User: The target is a bacterial cytoplasmic protein, or possibly one domain of it, and the binder is an antibody Fv. Where do they meet?

Target: MTDDAVSTAPGSYSVVFENERVRVLEYRDTPGSKTDRHHHPDSVMIPLSAFQLRLAHGSKEADVSFEAGVVSWVPEESHAGENVGSTAGHAILVELKEPNPSGASTEAEPGAAIDV

Starting design: VH: QVQLVESGGGVVRPGRSLRLSCAASGFTFSRHRMNWVRQAPGKGLEWVAYISFNSDFQYYRDSVKGRFTISRDDSKNTLYLQMNSLRTEDTAVYYCARALVDLEDYYPRVFAMDVWGLGTTVTVSS VL: DIVMTQSPLSLSVTPGEPASISCRSSQSNDMKMFGDQLDWYLQKPGHSPQLLIYLVSKRLSGVPDRFSGSGSGTEYTLKISRVEAEDVGVYYCMQYLNNIFTFGQGTKLEIK

Here is the predicted structure of the unmutated complex.
Amino acid sequence: MTDDAVSTAPGSYSVVFENERVRVLEYRDTPGSKTDRHHHPDSVMIPLSAFQLRLAHGSKEADVSFEAGVVSWVPEESHAGENVGSTAGHAILVELKEPNPSGASTEAEPGAAIDV
Amino acid sequence: QVQLVESGGGVVRPGRSLRLSCAASGFTFSRHRMNWVRQAPGKGLEWVAYISFNSDFQYYRDSVKGRFTISRDDSKNTLYLQMNSLRTEDTAVYYCARALVDLEDYYPRVFAMDVWGLGTTVTVSS
Amino acid sequence: DIVMTQSPLSLSVTPGEPASISCRSSQSNDMKMFGDQLDWYLQKPGHSPQLLIYLVSKRLSGVPDRFSGSGSGTEYTLKISRVEAEDVGVYYCMQYLNNIFTFGQGTKLEIK
Repeated sequence: MTDDAVSTAPGSYSVVFENERVRVLEYRDTPGSKTDRHHHPDSVMIPLSAFQLRLAHGSKEADVSFEAGVVSWVPEESHAGENVGSTAGHAILVELKEPNPSGASTEAEPGAAIDV
Repeated sequence: QVQLVESGGGVVRPGRSLRLSCAASGFTFSRHRMNWVRQAPGKGLEWVAYISFNSDFQYYRDSVKGRFTISRDDSKNTLYLQMNSLRTEDTAVYYCARALVDLEDYYPRVFAMDVWGLGTTVTVSS
Repeated sequence: DIVMTQSPLSLSVTPGEPASISCRSSQSNDMKMFGDQLDWYLQKPGHSPQLLIYLVSKRLSGVPDRFSGSGSGTEYTLKISRVEAEDVGVYYCMQYLNNIFTFGQGTKLEIK
């Protein structure tokens, strides 16, 4: 299957680090950019800029505002995306290669803002 | 103790401006999203405006877009609402409200408002 | 245009009896990864609002366990298993969806 983010959206995702435990992606876009449906494993997302994406799965969609420096956990999911804001998107995703043994609700990582 | 204190309300004629302030204490103000919510006399709650931390995003109810501006000064732990071109229907008690931070629900983000001030009264009348 | 409709608009309850308040949204928030952003607030007479329940069913720390929330899609319910005198006030649901916060019109709870 080729719905991996890097294979599906190479104009927006690039690999900046990888080992046997994690893959770290850099995401970049501009207002109006679209990505086809692609898959993300469980990951930690670190926005480096403030931007808005419309995320879609089938006929359902939601607008998500990413705040610069606000770290969050992103459970495994597939979606298509569109930058619907006025600012360029820039973020780091740290994808986990190991499956979550008990589900996302047991992750204890703090969601704190950092200066970027 | 966590506290929000609003000020800047008053009685004004239609078309005038007011600036509301909300002084925050007892928590790390810069790490919270903030809202203004109003309540007209004898009526229900009505959301007015939202601002993210870092002031990255501001959202407004449609009836105040272009007239009201939400802002924050994290160095002073203060939230603001600039209200221009006031109308009689803007008459209300205005509450400052802090968004909850719940570290167990990182994504999606929580937008519930867990701390509220006592409110400041704005009366717009001829 | 999101509309949150509460029912009943008022209710009168004998102390110790259960109460149930429903909230219906005109627009569903059913993308799984974003969860249902539905809260319940109580405004006691002469006071500011206070949060009771967020994310449909999560009780804020310090809220008694006689309060419970449930629902999904467009239909949500707040239940009080045994109403007490301190529960008097106006209850509001609130939905966050697509950068808009929408309160219901309120449900007044009184003691018989």

Expert: The site consists mostly of strands and adjoining loops. CDR-H2 lies around target Glu67, and CDR-L1 near Leu55 and Ala62. H: and L: mark the antibody's heavy and light chains, each numbered sequentially; unprefixed residues are the target's. All structures and binding effects come from computer models rather than measurements.

User: The first trial is L:Phe34Leu, in CDR-L1. What happens?

Expert: The phenylalanine rests against Leu55, Ala62 and Val64. Replacing it is predicted to improve binding, and this variant becomes the working design. Leucine keeps only Val64, but the antibody shifts: L:Ser28 hydrogen-bonds to Lys60 and L:Met31 reaches His57, while H:Asp56 loses a hydrogen bond. A smaller side chain may let the loop settle better.

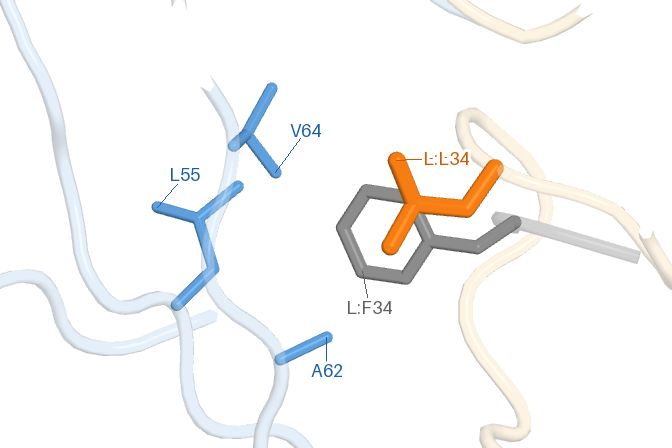
L:Phe34Leu beside Leu55, Ala62 and Val64, with the old side chain gray, the new orange and target residues blue. The close-ups each come from a single predicted structure, whose polar contacts are dashed; the text goes by what most predictions agree on, which may be fewer bonds.

User: What about H:Ser52His with H:Phe57Ile, both in CDR-H2?

Expert: The serine touches Glu67, while the phenylalanine spans Ala50, Phe51, Gln52, Ser65, Phe66 and Glu67. Computed binding goes down sharply, and no reliable pose emerges. Histidine might crowd Glu67, and isoleucine might cover too little surface, but their effects cannot be separated.

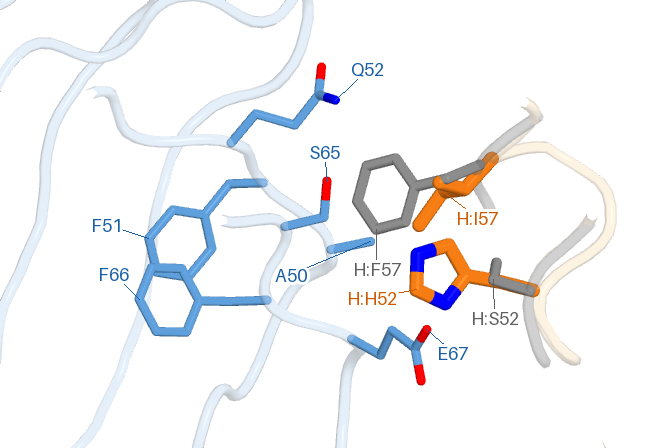
H:Ser52His and H:Phe57Ile near Ala50, Phe66 and Glu67.

User: And H:Phe57Leu with L:Asp30Asn?

Expert: The same ring is replaced, along with a CDR-L1 aspartate lying against His57 and Lys60. The pair is expected to reduce affinity. Asparagine adds a hydrogen bond to the His57 backbone, but leucine reaches only Glu67. The lost packing plausibly outweighs the gains.

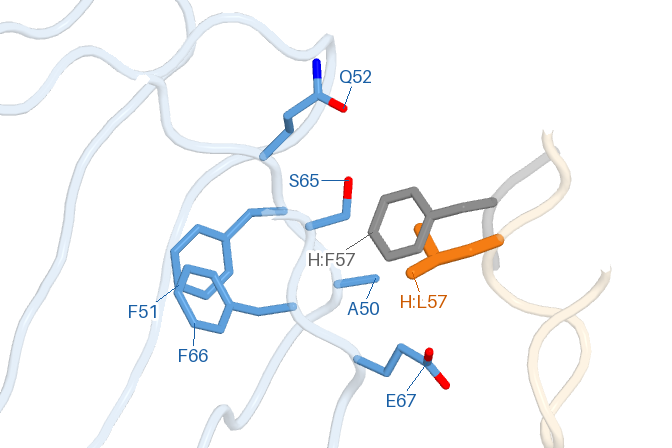
H:Phe57Leu with Phe51, Ser65 and Glu67.

User: What does H:Phe57Gly do alone?

Expert: It removes the side chain bridging the Ala50–Gln52 and Ser65–Glu67 segments, and is predicted to impair binding severely. The antibody cannot be placed with confidence. Glycine probably leaves that surface uncovered and may also loosen the loop.

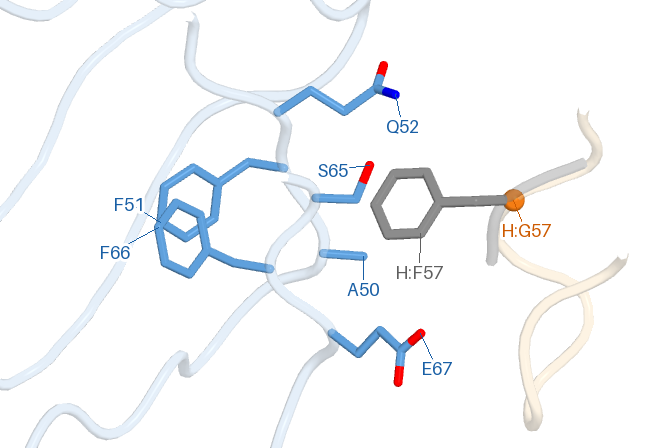
H:Phe57Gly beside Ala50, Gln52 and Phe66.

User: How does H:Ser52Asn with H:Phe57Leu fare?

Expert: Both original residues touch Glu67, with the ring also covering its surroundings. Computed binding goes down. Each replacement contacts only Glu67, and new hydrogen bonds from H:Tyr106 and H:Tyr107 to the target backbone apparently fail to compensate. The missing ring is the likely cause, though neither substitution is isolated.

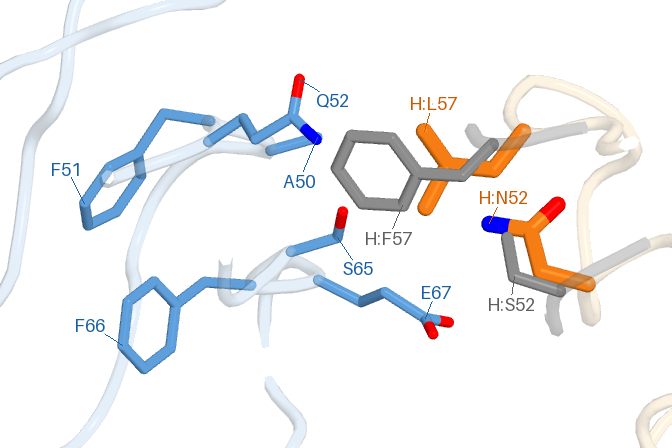
H:Ser52Asn and H:Phe57Leu near Ser65, Phe66 and Glu67.

User: What if H:Phe57Ile accompanies L:Asn98Ala?

Expert: Besides the ring over Phe51 and Phe66, this replaces a CDR-L3 asparagine that hydrogen-bonds to the Asp63 backbone. The combination is predicted to diminish binding greatly. There is no dependable pose to inspect, but it may weaken attachment by both chains at once.

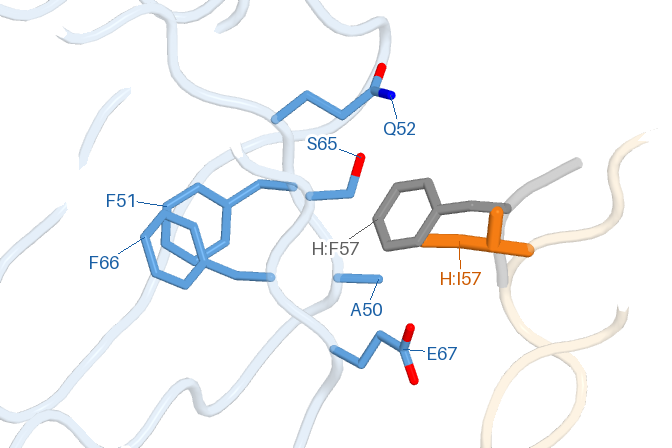
H:Phe57Ile with Phe51, Gln52 and Phe66.

User: What about H:Arg109Asn, in CDR-H3?

Expert: In the working design, this arginine forms a salt bridge with Glu107. The substitution is expected to reduce affinity. Asparagine finds no stable partner, and the antibody moves, separating H:Tyr106 from Trp73. A short, neutral side chain may lack the reach and charge to engage nearby glutamates.

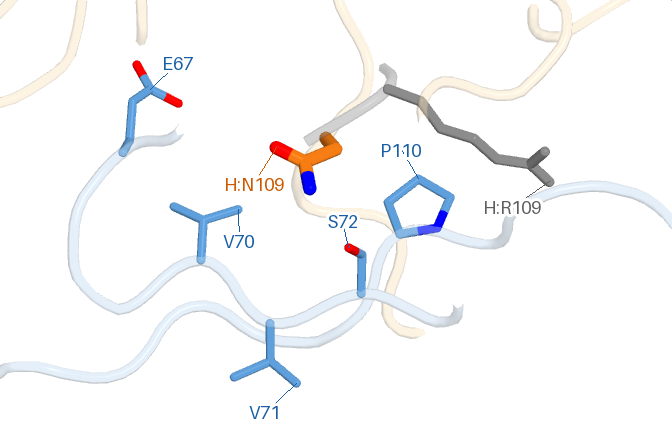
H:Arg109Asn with Glu67, Val70 and Pro110.

User: And L:Lys32Phe, in CDR-L1?

Expert: The lysine touches Pro75, hydrogen-bonds to the Glu76 backbone, and bonds to Glu77 through its own backbone. With phenylalanine, computed binding goes down. The ring instead meets Leu55, His57 and His79 in an altered pose. Hydrophobic packing seems a poor exchange for polar links to this acidic stretch.

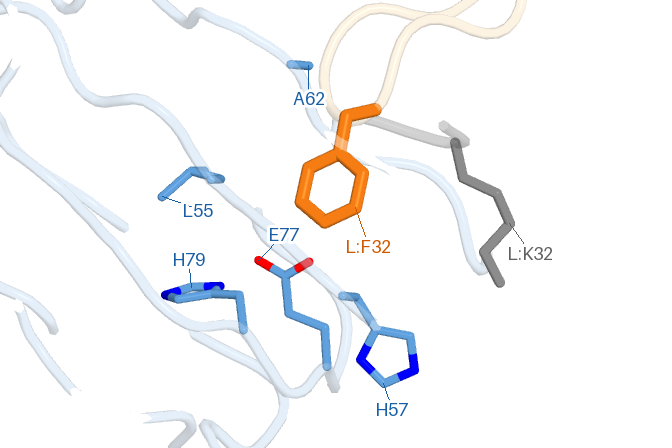
L:Lys32Phe among Leu55, His57, Glu77 and His79.

User: What comes of H:Glu104Asp?

Expert: This CDR-H3 glutamate only grazes Glu107 and Ala108. Predicted binding is essentially unchanged, so the working design stays. Aspartate brushes Pro110, suggesting that shortening a peripheral side chain while keeping its charge matters little.

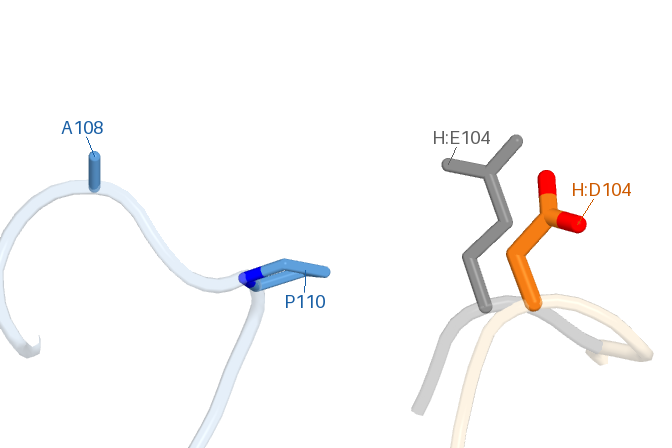
H:Glu104Asp near Ala108 and Pro110.

User: How about H:Asp105Tyr with L:Met31Phe?

Expert: The CDR-H3 aspartate sits near the similarly charged Glu107, and the CDR-L1 methionine touches Leu55, His57, Glu61, Ala62 and Glu77. Together the substitutions are expected to enhance affinity, and both join the working design. Tyrosine lies against Pro110, while phenylalanine keeps the methionine's partners and adds Ala56, Lys60 and His79. As the pose adjusts, H:Arg109 forms a salt bridge with Glu67. Less repulsion, fuller packing or both could be responsible.

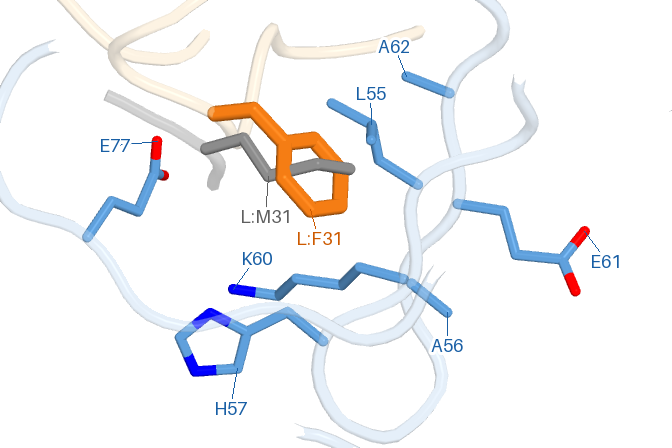
L:Met31Phe among Leu55, Ala56, His57 and Lys60.

User: What follows from H:Arg109Gln with L:Phe31Tyr?

Expert: The arginine now pairs with Glu67 and touches Val70, while the phenylalanine covers the patch around His57. This trial is predicted to impair binding markedly. Glutamine merely skims Ser65, tyrosine retains only Leu55, Ala56, His57 and Ala62, and L:Lys32 loses Glu77. Either the missing charge or a poorly accommodated hydroxyl could contribute.

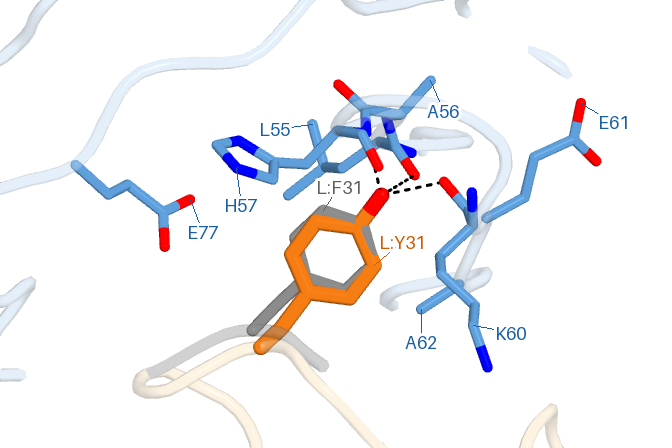
L:Phe31Tyr beside Leu55, His57, Ala62 and Glu77.

User: And H:Phe53Leu, in CDR-H2?

Expert: This ring leans on Glu67 and Val70. Leucine is predicted to boost binding and is carried forward. It keeps both contacts and hydrogen-bonds to Glu67 through its backbone, while H:Asn54 gains a bond to the Ala68 backbone. Less bulk probably lets the loop approach more closely.

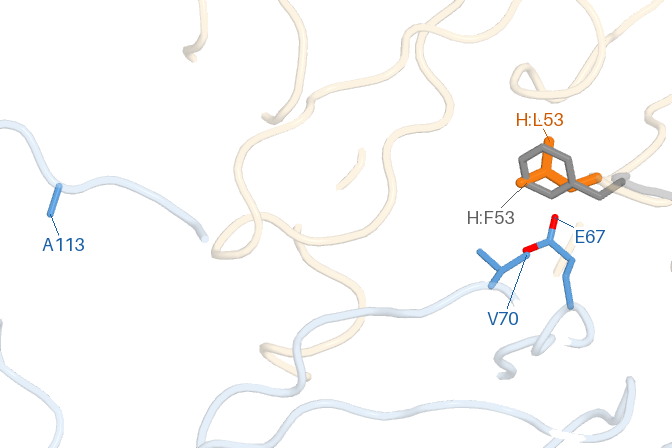
H:Phe53Leu with Glu67, Val70 and Ala113.

User: What does L:Met33Trp do?

Expert: This CDR-L1 methionine contacts hydrophobic Leu55, Phe66 and Val74. Computed binding stays about level, so methionine remains. Tryptophan additionally reaches His40, Met45, Pro75, Glu77 and His79 and hydrogen-bonds to the Pro75 backbone. The pose moves, but the contacts do not explain why these additions bring no benefit.

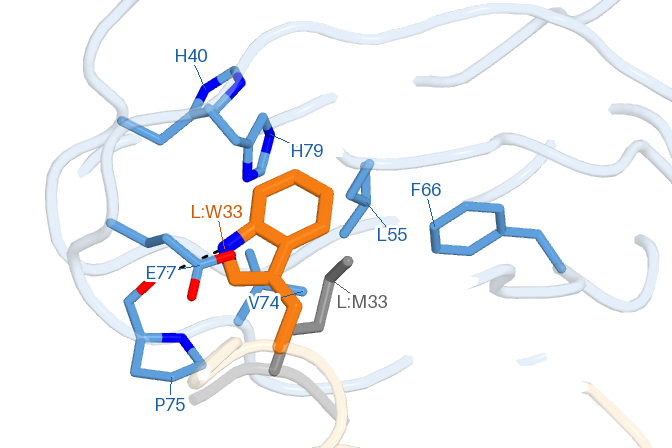
L:Met33Trp among Leu55, Phe66, Val74 and Pro75.

User: How does H:Arg109Pro fare?

Expert: In the current working design, the arginine only brushes Val64, Ser65 and Phe66. Even so, proline is expected to reduce affinity greatly. It makes no lasting contact, and the antibody repositions: H:Arg33, H:Ser52 and H:Leu53 lose interactions with Glu67, although H:Arg31 gains one. Beyond removing positive charge, proline may distort CDR-H3.

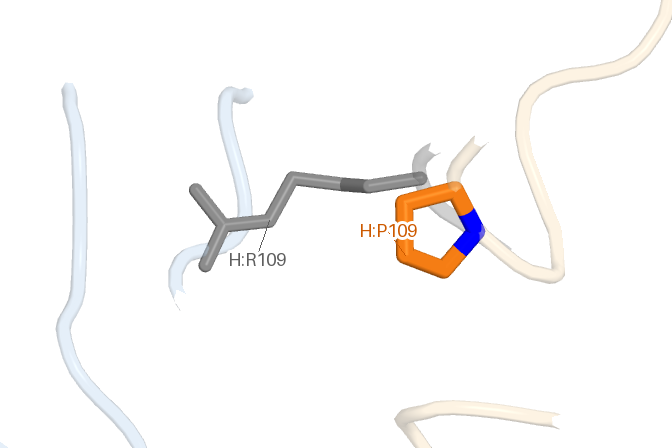
A close-up of H:Arg109Pro.

User: What about H:Phe57Ser?

Expert: The ring still bridges the segments around Phe51 and Phe66. Serine is predicted to diminish binding. It makes only glancing contact with Ser65, and in the shifted pose L:Met33 leaves Leu55. As with the other replacements here, losing a broad aromatic face is the likely cost.

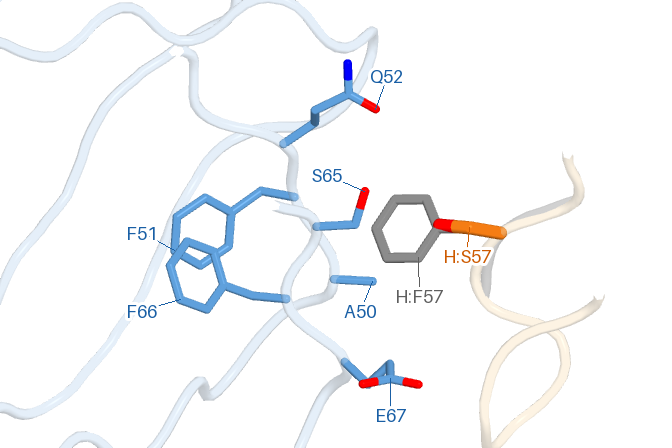
H:Phe57Ser near Phe51, Ser65 and Phe66.

User: Which design is best overall?

Expert: The one carrying L:Phe34Leu, H:Asp105Tyr, L:Met31Phe and H:Phe53Leu, which is predicted to bind far better than the start.

Final design: VH: QVQLVESGGGVVRPGRSLRLSCAASGFTFSRHRMNWVRQAPGKGLEWVAYISLNSDFQYYRDSVKGRFTISRDDSKNTLYLQMNSLRTEDTAVYYCARALVDLEYYYPRVFAMDVWGLGTTVTVSS VL: DIVMTQSPLSLSVTPGEPASISCRSSQSNDFKMLGDQLDWYLQKPGHSPQLLIYLVSKRLSGVPDRFSGSGSGTEYTLKISRVEAEDVGVYYCMQYLNNIFTFGQGTKLEIK

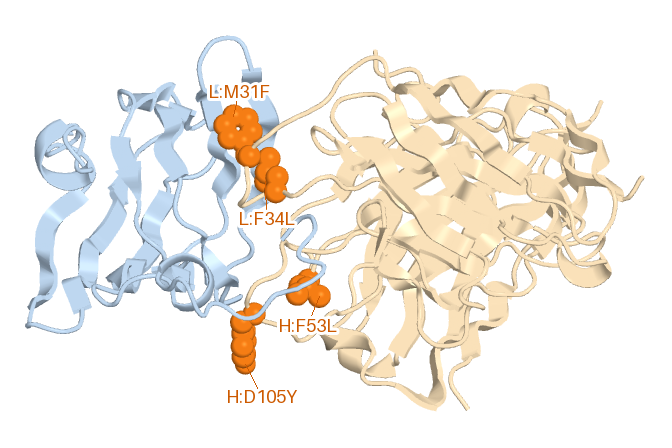
The final complex, with the target pale blue, the antibody pale orange and substituted side chains as orange spheres.

User: What does this target want from a binder?

Expert: On the heavy chain, the predictions favor aromatic H:Phe57 spanning neighboring target segments, with H:Arg33 supplying a positive charge to Glu67 and H:Leu53 and H:Asn54 hydrogen-bonding alongside. They also prefer arginine at H:109, although its partners vary.

On the light chain, they favor L:Lys32 against Glu76 and Glu77, a hydrophobic residue at H:57's opposite number across Phe66, L:33, and leucine over phenylalanine at L:34. Aromatic L:Phe31 near His57 and uncharged H:Tyr105 are supported only as a pair.

They disfavor smaller, nonaromatic residues at H:57, phenylalanine at L:32, and asparagine or especially proline at H:109. Extra bulk and extra contacts alone do not reliably raise computed binding.